# Side-chain substitutions in a minibinder against a bacterial DUF2442 domain-containing protein

The site on this bacterial DUF2442 domain-containing protein posed a problem of mixed chemistry. Aspartate and glutamate side chains lay among aliphatic residues and a histidine, so a binder had to accommodate charged, polar and nonpolar groups close together. All structures and binding effects described here were computed, and none was measured.

Target sequence: MDRATPLIRSVATPAHARVSIDASDGNRYEADLSSLSAVYCFPPDAAEWSRVSIDSDGLALVWASGFEVHVDQIIGLATRAEPIASRMVRS

Starting minibinder, 91 residues: SEEFIELILEEIRELLEEYLGDEGAEEVIEEILEEVRERLQNRGRVTIRRVYGDKRLRLSVQTNFRKGVAILRLYDANKNLVFPPVTVTLQ

Predicted complex (target, then binder):
């Protein structure tokens, strides 16, 4: 029914316009954000892309340019989602 | 565009009035609207955090001025969306 918004715990930038996040729901999401590249402040290259921060509430990724993407957008654009810690705790 | 900003502010007012639900909230709502108006003059993204009574809110305004589209997100104290994200479009 209702779900708490997954919070971003960590982020990696495997390539320009791509992100990989570990979320509080126990999943890792990998997303292609290139569909957002028309936004004025979209970071233009891999170096600026890699300087991403996680918002203090964990709800969004932010860049110094002013570009921002919210966790719901990341999940909606995810090409891959997988459990983070399943290999460490087997039942 | 001043017209687009006014459309955004009117929608934000409606969301805040519904969430806060209290006649006493008018002052904090106007403070939020004025802060959003001021910050949208210079950027496409605004995040506002406030506490009113026992309610905490985080308002996110994600704007693409070139396309005339904004997405509004209002989160409660548990970081849940109070409503589904709201899209504002300039015709």
């Amino acid at each position: 029914m209702d779900r708490a918004t997954p919070l971003i715990r960590s982020v990696a930038t495997p390539a320009h316009a791509r992100v990989s996040i570990d979320a509080s729901d126990g999943n890792r999401y990998e997303a292609d954000l290139s569909s957002l590249s028309a936004v004025y402040c979209f970071p233009p290259d891999a170096a600026e892309w890699s300087r991403v921060s996680i918002d203090s509430d964990g709800l969004a990724l932010v860049w110094a340019s002013g570009f921002e993407v919210h966790v719901d957008q990341i999940i909606g654009l995810a090409t891959r989602a997988e459990p983070i810690a399943s290999r460490m705790v087997r039942s | 565009s001043e017209e687009f900003i006014e459309l955004i502010l009117e929608e934000i007012r409606e969301l805040l009035e519904e969430y806060l639900g209290d006649e006493g909230a008018e002052e904090v709502i106007e403070e939020i609207l004025e802060e959003v108006r001021e910050r949208l003059q210079n950027r496409g993204r605004v995040t506002i955090r406030r506490v009113y009574g026992d309610k905490r809110l985080r308002l996110s305004v994600q704007t693409n001025f070139r396309k005339g589209v904004a997405i509004l997100r209002l989160y409660d104290a548990n970081k849940n969306l109070v409503f589904p994200p709201v899209t504002v479009t300039l015709q």

In the starting model, binder strand residues Arg49 and Arg58 faced the target's Asp55 and Asp57, while Ser60, Gln62, Arg73 and Tyr75 met target residues including Leu59, Glu68, His70, Asp72 and Gln73. Binder loops contributed Arg45 and Lys79. Each new design was made from, and compared with, the best so far, termed the working design.

## Design 1: R58L

In the predictions, R58L appeared to boost binding. Arg58, on the binder's second strand, had formed salt bridges with target Asp55 and Asp57 and packed against Asp57 and Leu59. Leucine kept only the packing against Asp57, and binder Arg49 also lost its salt bridge to Asp55. The contacts alone did not explain the gain, although a compact, neutral side chain may have eased crowding among the binder's positive charges. R58L was carried forward.

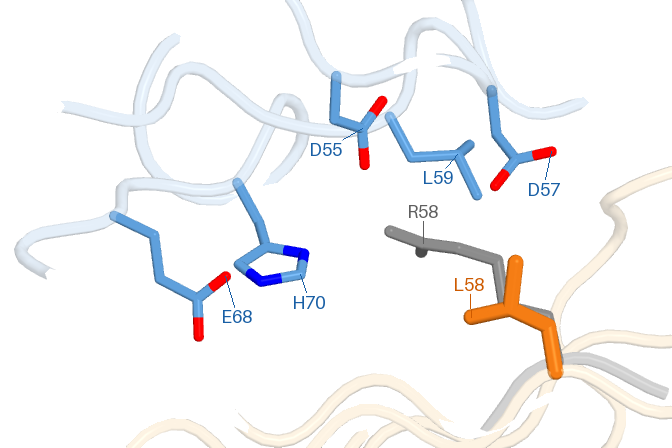
R58L near target Asp55, Asp57 and Leu59, with the old side chain in gray, the new one in orange and target residues in blue. Dashes in these pictures mark polar contacts in a single prediction; the text goes by what most predictions agree on, which may be fewer bonds.

## Design 2: R43N and R66Q

The variant carrying R43N and R66Q was predicted to be neither appreciably stronger nor weaker than the working design. Both positions lay in binder loops. Arg43 had grazed target Tyr40, whereas asparagine made no persistent contact. Arg66 had grazed target Ala38, and glutamine instead packed against Tyr40. These peripheral changes seemed to matter little, and neither was kept.

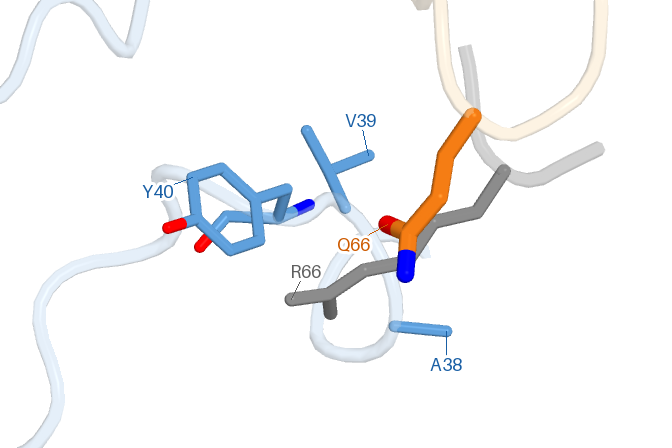
R66Q with target Ala38, Val39 and Tyr40.

## Design 3: Y75S

Predicted binding by the Y75S variant trailed far behind that of the working design. Tyr75, on the binder's third strand, had packed against target Leu59, and with serine no reliable complex was obtained. Serine retains a hydroxyl but lacks the ring, suggesting that the leucine needed a broad nonpolar surface to rest against. Tyr75 was retained.

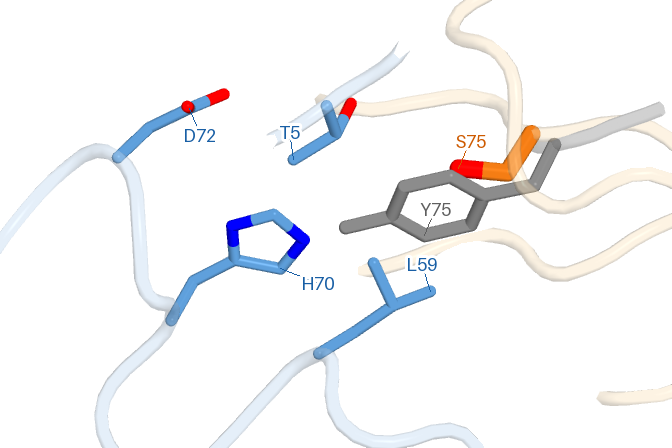
Y75S with target Thr5, Leu59, His70 and Asp72.

## Design 4: L58R and I71D

Together, L58R and I71D appeared to compromise binding severely in the predictions. Arg58 regained its salt bridges to target Asp55 and Asp57 and its packing against Leu59. Ile71, on the binder's third strand, had only brushed target Gln73, and aspartate made no lasting contact. Elsewhere, binder Arg45 lost its contacts with target Asp55 and Val62, and binder Gln62 lost its hydrogen bond to target Gln73.

Reverting position 58 alone would simply have restored the starting design, a smaller setback. Asp71 therefore probably added to the loss, perhaps because aspartate suits strands poorly and brought negative charge toward an acidic surface. Both substitutions were discarded.

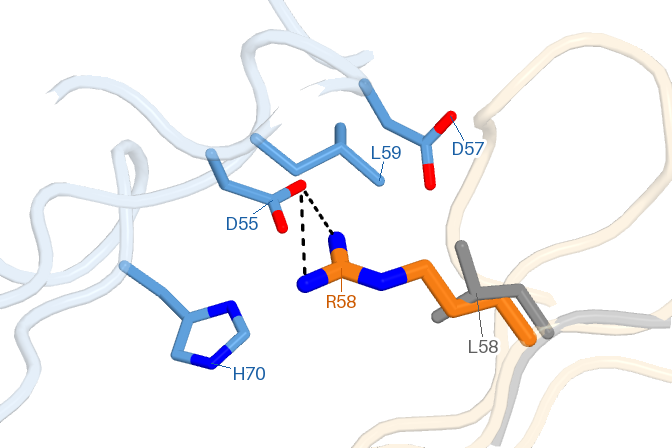
L58R with target Asp55, Asp57, Leu59 and His70.

## Design 5: K79F

The K79F variant was predicted to be much the weaker binder. In its binder loop, Lys79 had hydrogen-bonded to target Thr5 through its own backbone and packed against Leu7 and Asp57. It had also formed a salt bridge with Asp57 and a hydrogen bond to that residue's backbone. Phenylalanine gave no dependable binding pose, plausibly because a rigid ring cannot replace a flexible side chain ending in a hydrogen-bond donor. Lys79 stayed.

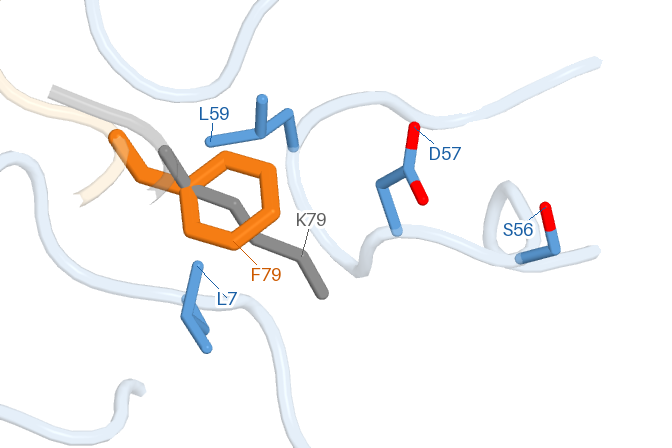
K79F with target Leu7, Ser56, Asp57 and Leu59.

## Design 6: R45N and Q62E

With R45N and Q62E, computed binding fell far below that of the working design. Binder loop residue Arg45 had formed salt bridges with target Asp55 and Glu68 and packed against Val62 and Glu68. Binder Gln62, on the second strand, had hydrogen-bonded to target Gln73 and the Glu68 backbone while packing against His70.

The variant could not be placed with confidence. Asparagine lacks arginine's reach and charge, and glutamate replaces a hydrogen-bond donor with a negative charge near Glu68. Either could have been responsible, and neither was kept.

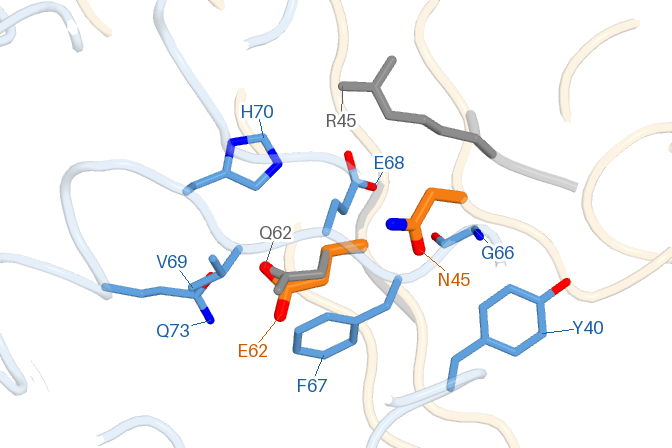
R45N and Q62E laid onto the earlier design's pose, with target residues including Glu68, His70 and Gln73.

## Design 7: R73E

In the predictions, R73E appeared to compromise binding greatly. Arg73, on the binder's third strand, had packed against target His70 and formed a salt bridge with Asp72. No credible pose emerged with glutamate, which would have removed that ion pair and set like charges near each other. The working design was unchanged.

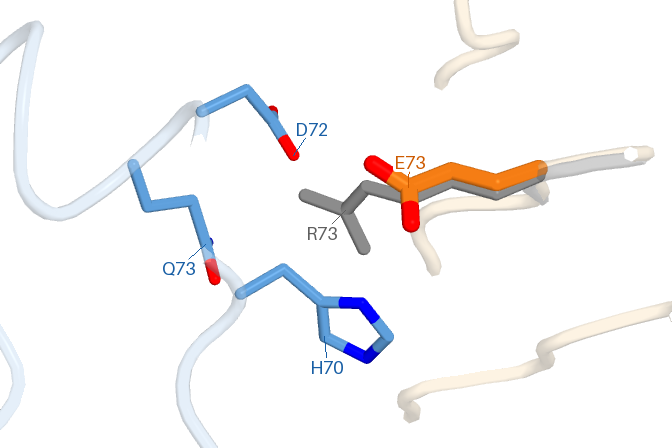
R73E laid onto the earlier design's pose, with target His70, Asp72 and Gln73.

## Design 8: R73Y

The R73Y variant was modelled as a far weaker binder than the working design, and its position on the target was uncertain. Tyrosine might in principle stack against target His70, but it cannot form a salt bridge with Asp72. Because this neutral replacement also fared poorly, repulsion alone seemed an incomplete explanation at position 73, and arginine's charge and reach probably mattered in their own right. Arg73 was retained.

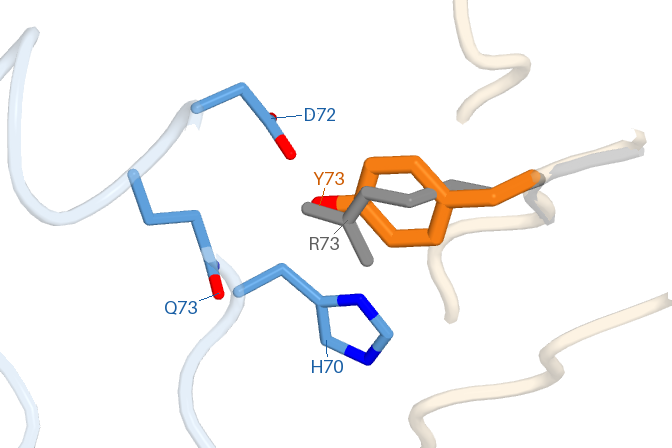
R73Y laid onto the earlier design's pose, with target His70, Asp72 and Gln73.

## Design 9: R43L

Predicted binding by the R43L variant resembled that of the working design. The binder's loop arginine had made only glancing contact with target Tyr40, and leucine found no stable partner. Together with the earlier asparagine variant, this suggested that position 43 contributed little to the interface. The substitution was not adopted.

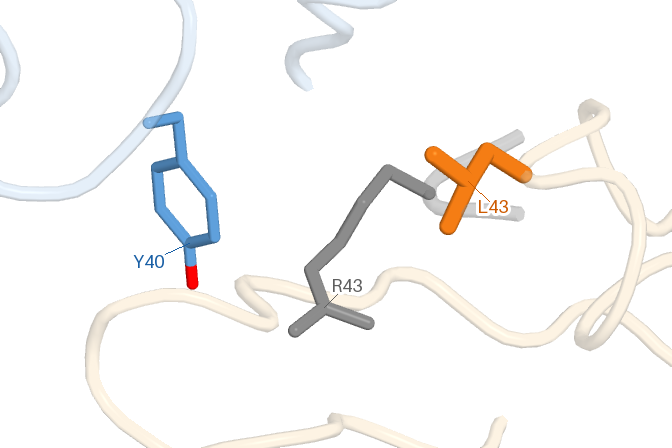
R43L with target Tyr40.

## Design 10: Q62N

Q62N appeared to reduce binding sharply in the calculations. Binder Gln62 had linked the target's Glu68 backbone and Gln73 by hydrogen bonds while lying against His70, and the asparagine variant yielded no trustworthy pose. Asparagine offers the same amide on a chain one methylene shorter, so these contacts probably depended on exact reach. Gln62 was kept.

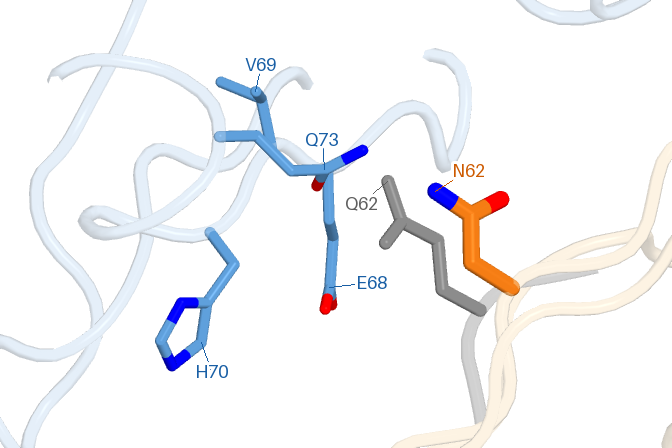
Q62N with target Glu68, Val69, His70 and Gln73.

## Design 11: R45H and S60L

The variant combining R45H and S60L was predicted to be much the weaker binder, with no well-defined complex. Histidine is shorter than arginine and mostly uncharged, making it an unlikely replacement for binder Arg45 in the salt bridges to target Asp55 and Glu68. On the binder's second strand, leucine added bulk and removed the Ser60 hydroxyl that had hydrogen-bonded to target His70. The effects could not be separated, and both substitutions were dropped.

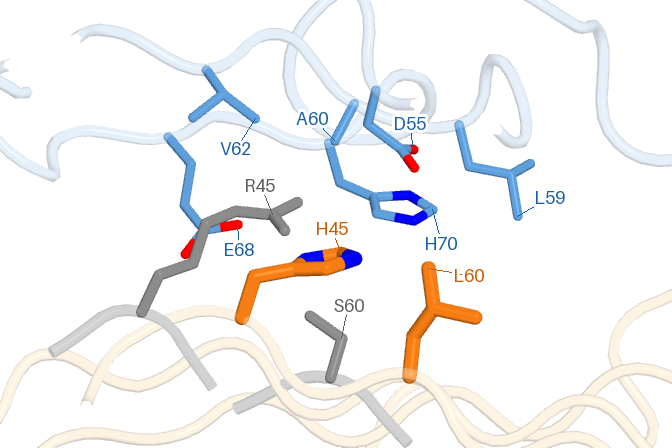
R45H and S60L with target residues including Asp55, Val62, Glu68 and His70.

## Design 12: Q62I and K79G

Modelled binding by the variant with Q62I and K79G lagged far behind that of the working design, and no convincing pose was found. Isoleucine could not supply the side-chain hydrogen bonds from binder Gln62 to target Gln73 and the Glu68 backbone. Glycine removed the lysine side chain that had reached target Leu7 and Asp57, and may have loosened the loop. Either change could have sufficed, and neither was retained.

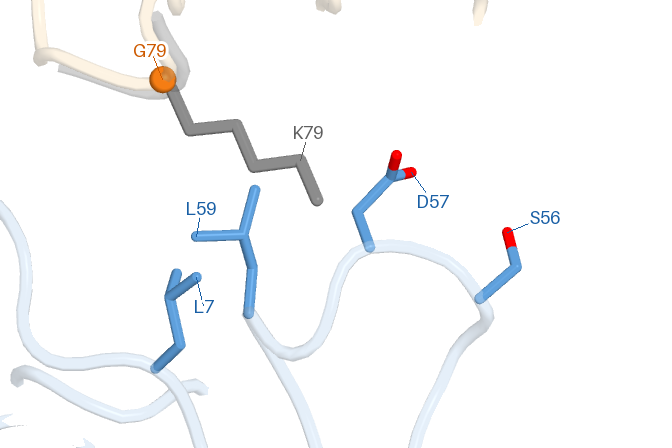
K79G laid onto the earlier design's pose, with target Leu7, Ser56, Asp57 and Leu59.

## Design 13: R49H

In the predictions, R49H appeared to strengthen binding. Arg49, on the binder's first strand, had hydrogen-bonded to target Ser56 and formed a salt bridge with Asp57. Histidine replaced these with a hydrogen bond to Asp57. The contacts did not fully account for the gain, but a shorter, less flexible side chain may have engaged the aspartate at a lower cost in lost motion. R49H entered the working design.

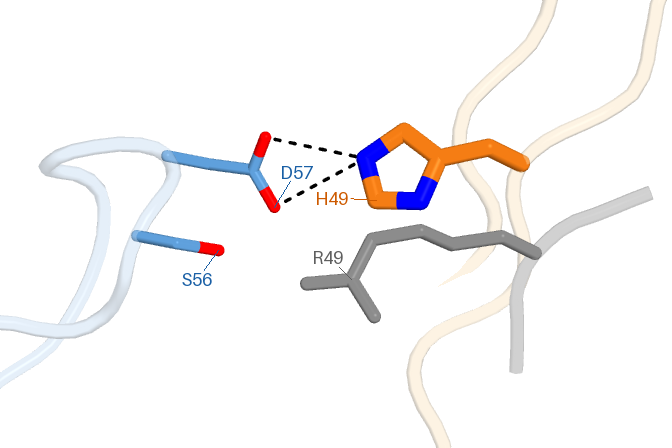
R49H with target Ser56 and Asp57.

## Design 14: R73N and Y75R

The variant bearing R73N and Y75R was expected to bind far more weakly than the working design, and it lacked a reliable pose. Binder Arg73 had packed against and hydrogen-bonded to target His70 while pairing with Asp72, a role for which asparagine was probably too short and lacked the charge. Arginine at position 75 replaced the ring that had rested on target Leu59. Moving the positive charge along the strand apparently did not compensate, and both substitutions were rejected.

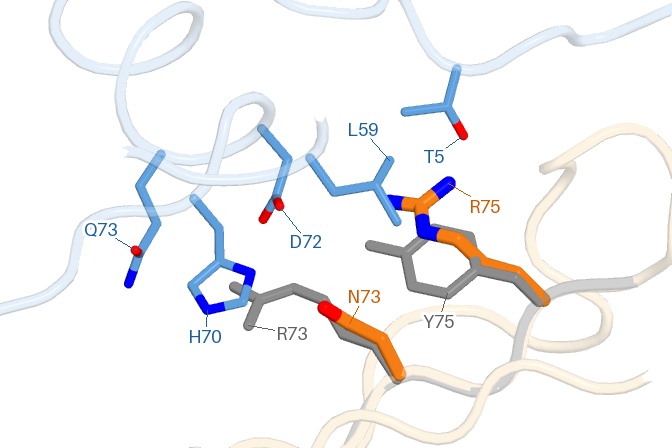
R73N and Y75R laid onto the earlier design's pose, with target residues including Leu59, His70 and Asp72.

## Design 15: Q62N and Y75M

With Q62N and Y75M, predicted binding fell well short of that of the working design, a large loss that left the pose uncertain. The binder's amide at position 62 was again shortened, presumably withdrawing it from target Glu68, His70 and Gln73. Methionine offered target Leu59 a flexible nonpolar chain in place of a ring. Since Q62N alone had already caused a large predicted loss, the result said little about methionine. Neither was carried forward.

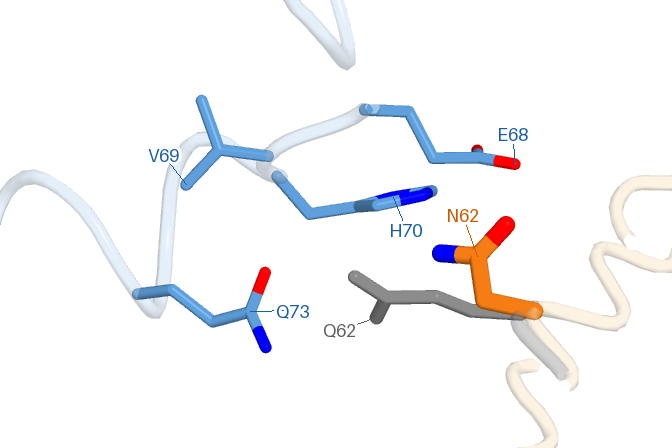
Q62N with target Glu68, Val69, His70 and Gln73.

## Design 16: R66D and N80V

Together, R66D and N80V appeared to boost binding in the predictions. Both lay in binder loops. Arg66 had packed against target Tyr40, whereas aspartate made no consistent contact. Asn80 had packed against target Ala4 and hydrogen-bonded to its backbone, while valine packed more broadly along Asp2, Arg3 and Ala4.

Neighboring binder Lys79 gained a backbone-to-backbone hydrogen bond with target Thr5 but lost its salt bridge and packing with Asp57. Closer pairing with the target's N-terminal segment may explain the gain, although neither substitution was tested alone. Both were carried forward.

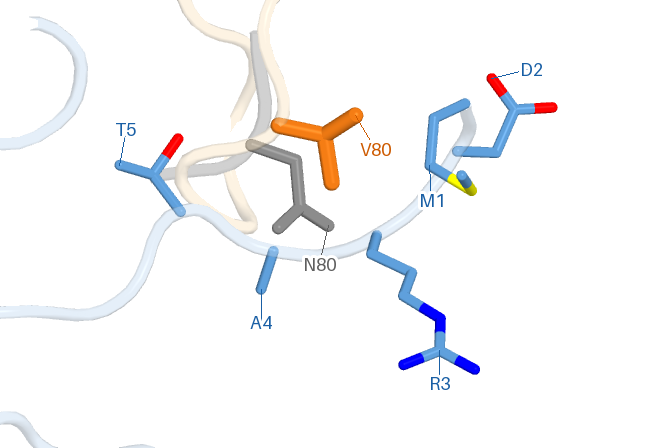
N80V with target Met1, Asp2, Arg3, Ala4 and Thr5.

## Design 17: Q41R

The Q41R variant was predicted to bind about as well as the working design. Position 41 lay in the binder's second helix, where neither glutamine nor arginine made sustained contact with the target. The added charge was presumably too remote to matter, and Gln41 was retained.

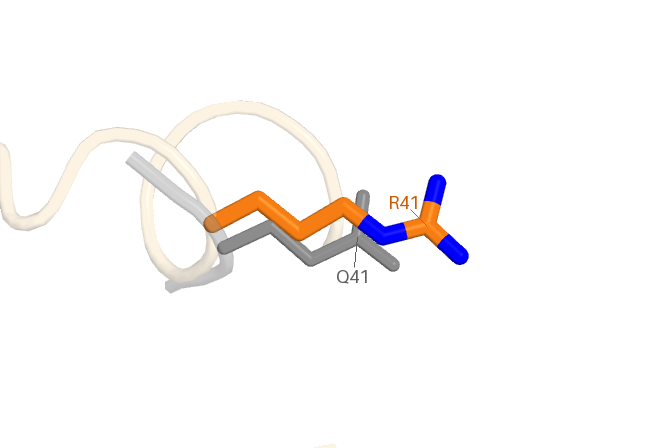
Q41R, with no target residue close enough to be drawn.

## The final design and what the target favored

Design 16 was the best overall. It carried R49H, R58L, R66D and N80V, had a confidently modelled interface, and was predicted to bind far better than the starting design.

Final sequence: SEEFIELILEEIRELLEEYLGDEGAEEVIEEILEEVRERLQNRGRVTIHRVYGDKRLLLSVQTNFDKGVAILRLYDANKVLVFPPVTVTLQ

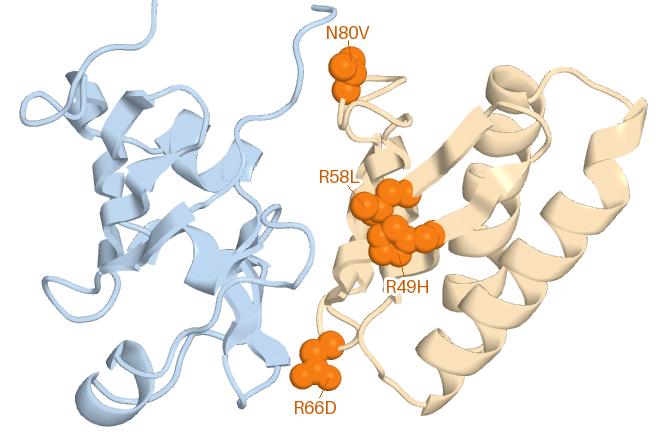
The whole final complex, with the target in pale blue, the binder in pale orange and side chains that differ from the start as orange spheres.

The predictions favored a specific set of binder side chains: glutamine at 62 to reach the target's Glu68 backbone and Gln73, arginine at 73 for His70 and Asp72, and tyrosine at 75 against Leu59 and Thr5. Lysine was preferred at 79, where hydrogen bonds to Thr5 and the Asp57 backbone persisted even after the salt bridge was lost. Binder Arg45, spanning target Asp55 and Glu68, also appeared worth preserving, although it was only replaced in combination.

Acidic target residues did not always call for a positive partner. Near target Asp57, the predictions preferred binder His49 and Leu58 to arginines. They also favored valine at 80, against the target's N-terminal segment, when introduced with Asp66, while binder positions 41 and 43 seemed tolerant. They argued against shortening Gln62, removing or reversing the charge at 73, shrinking Tyr75 to serine, placing phenylalanine at 79 and, less directly, introducing aspartate at 71.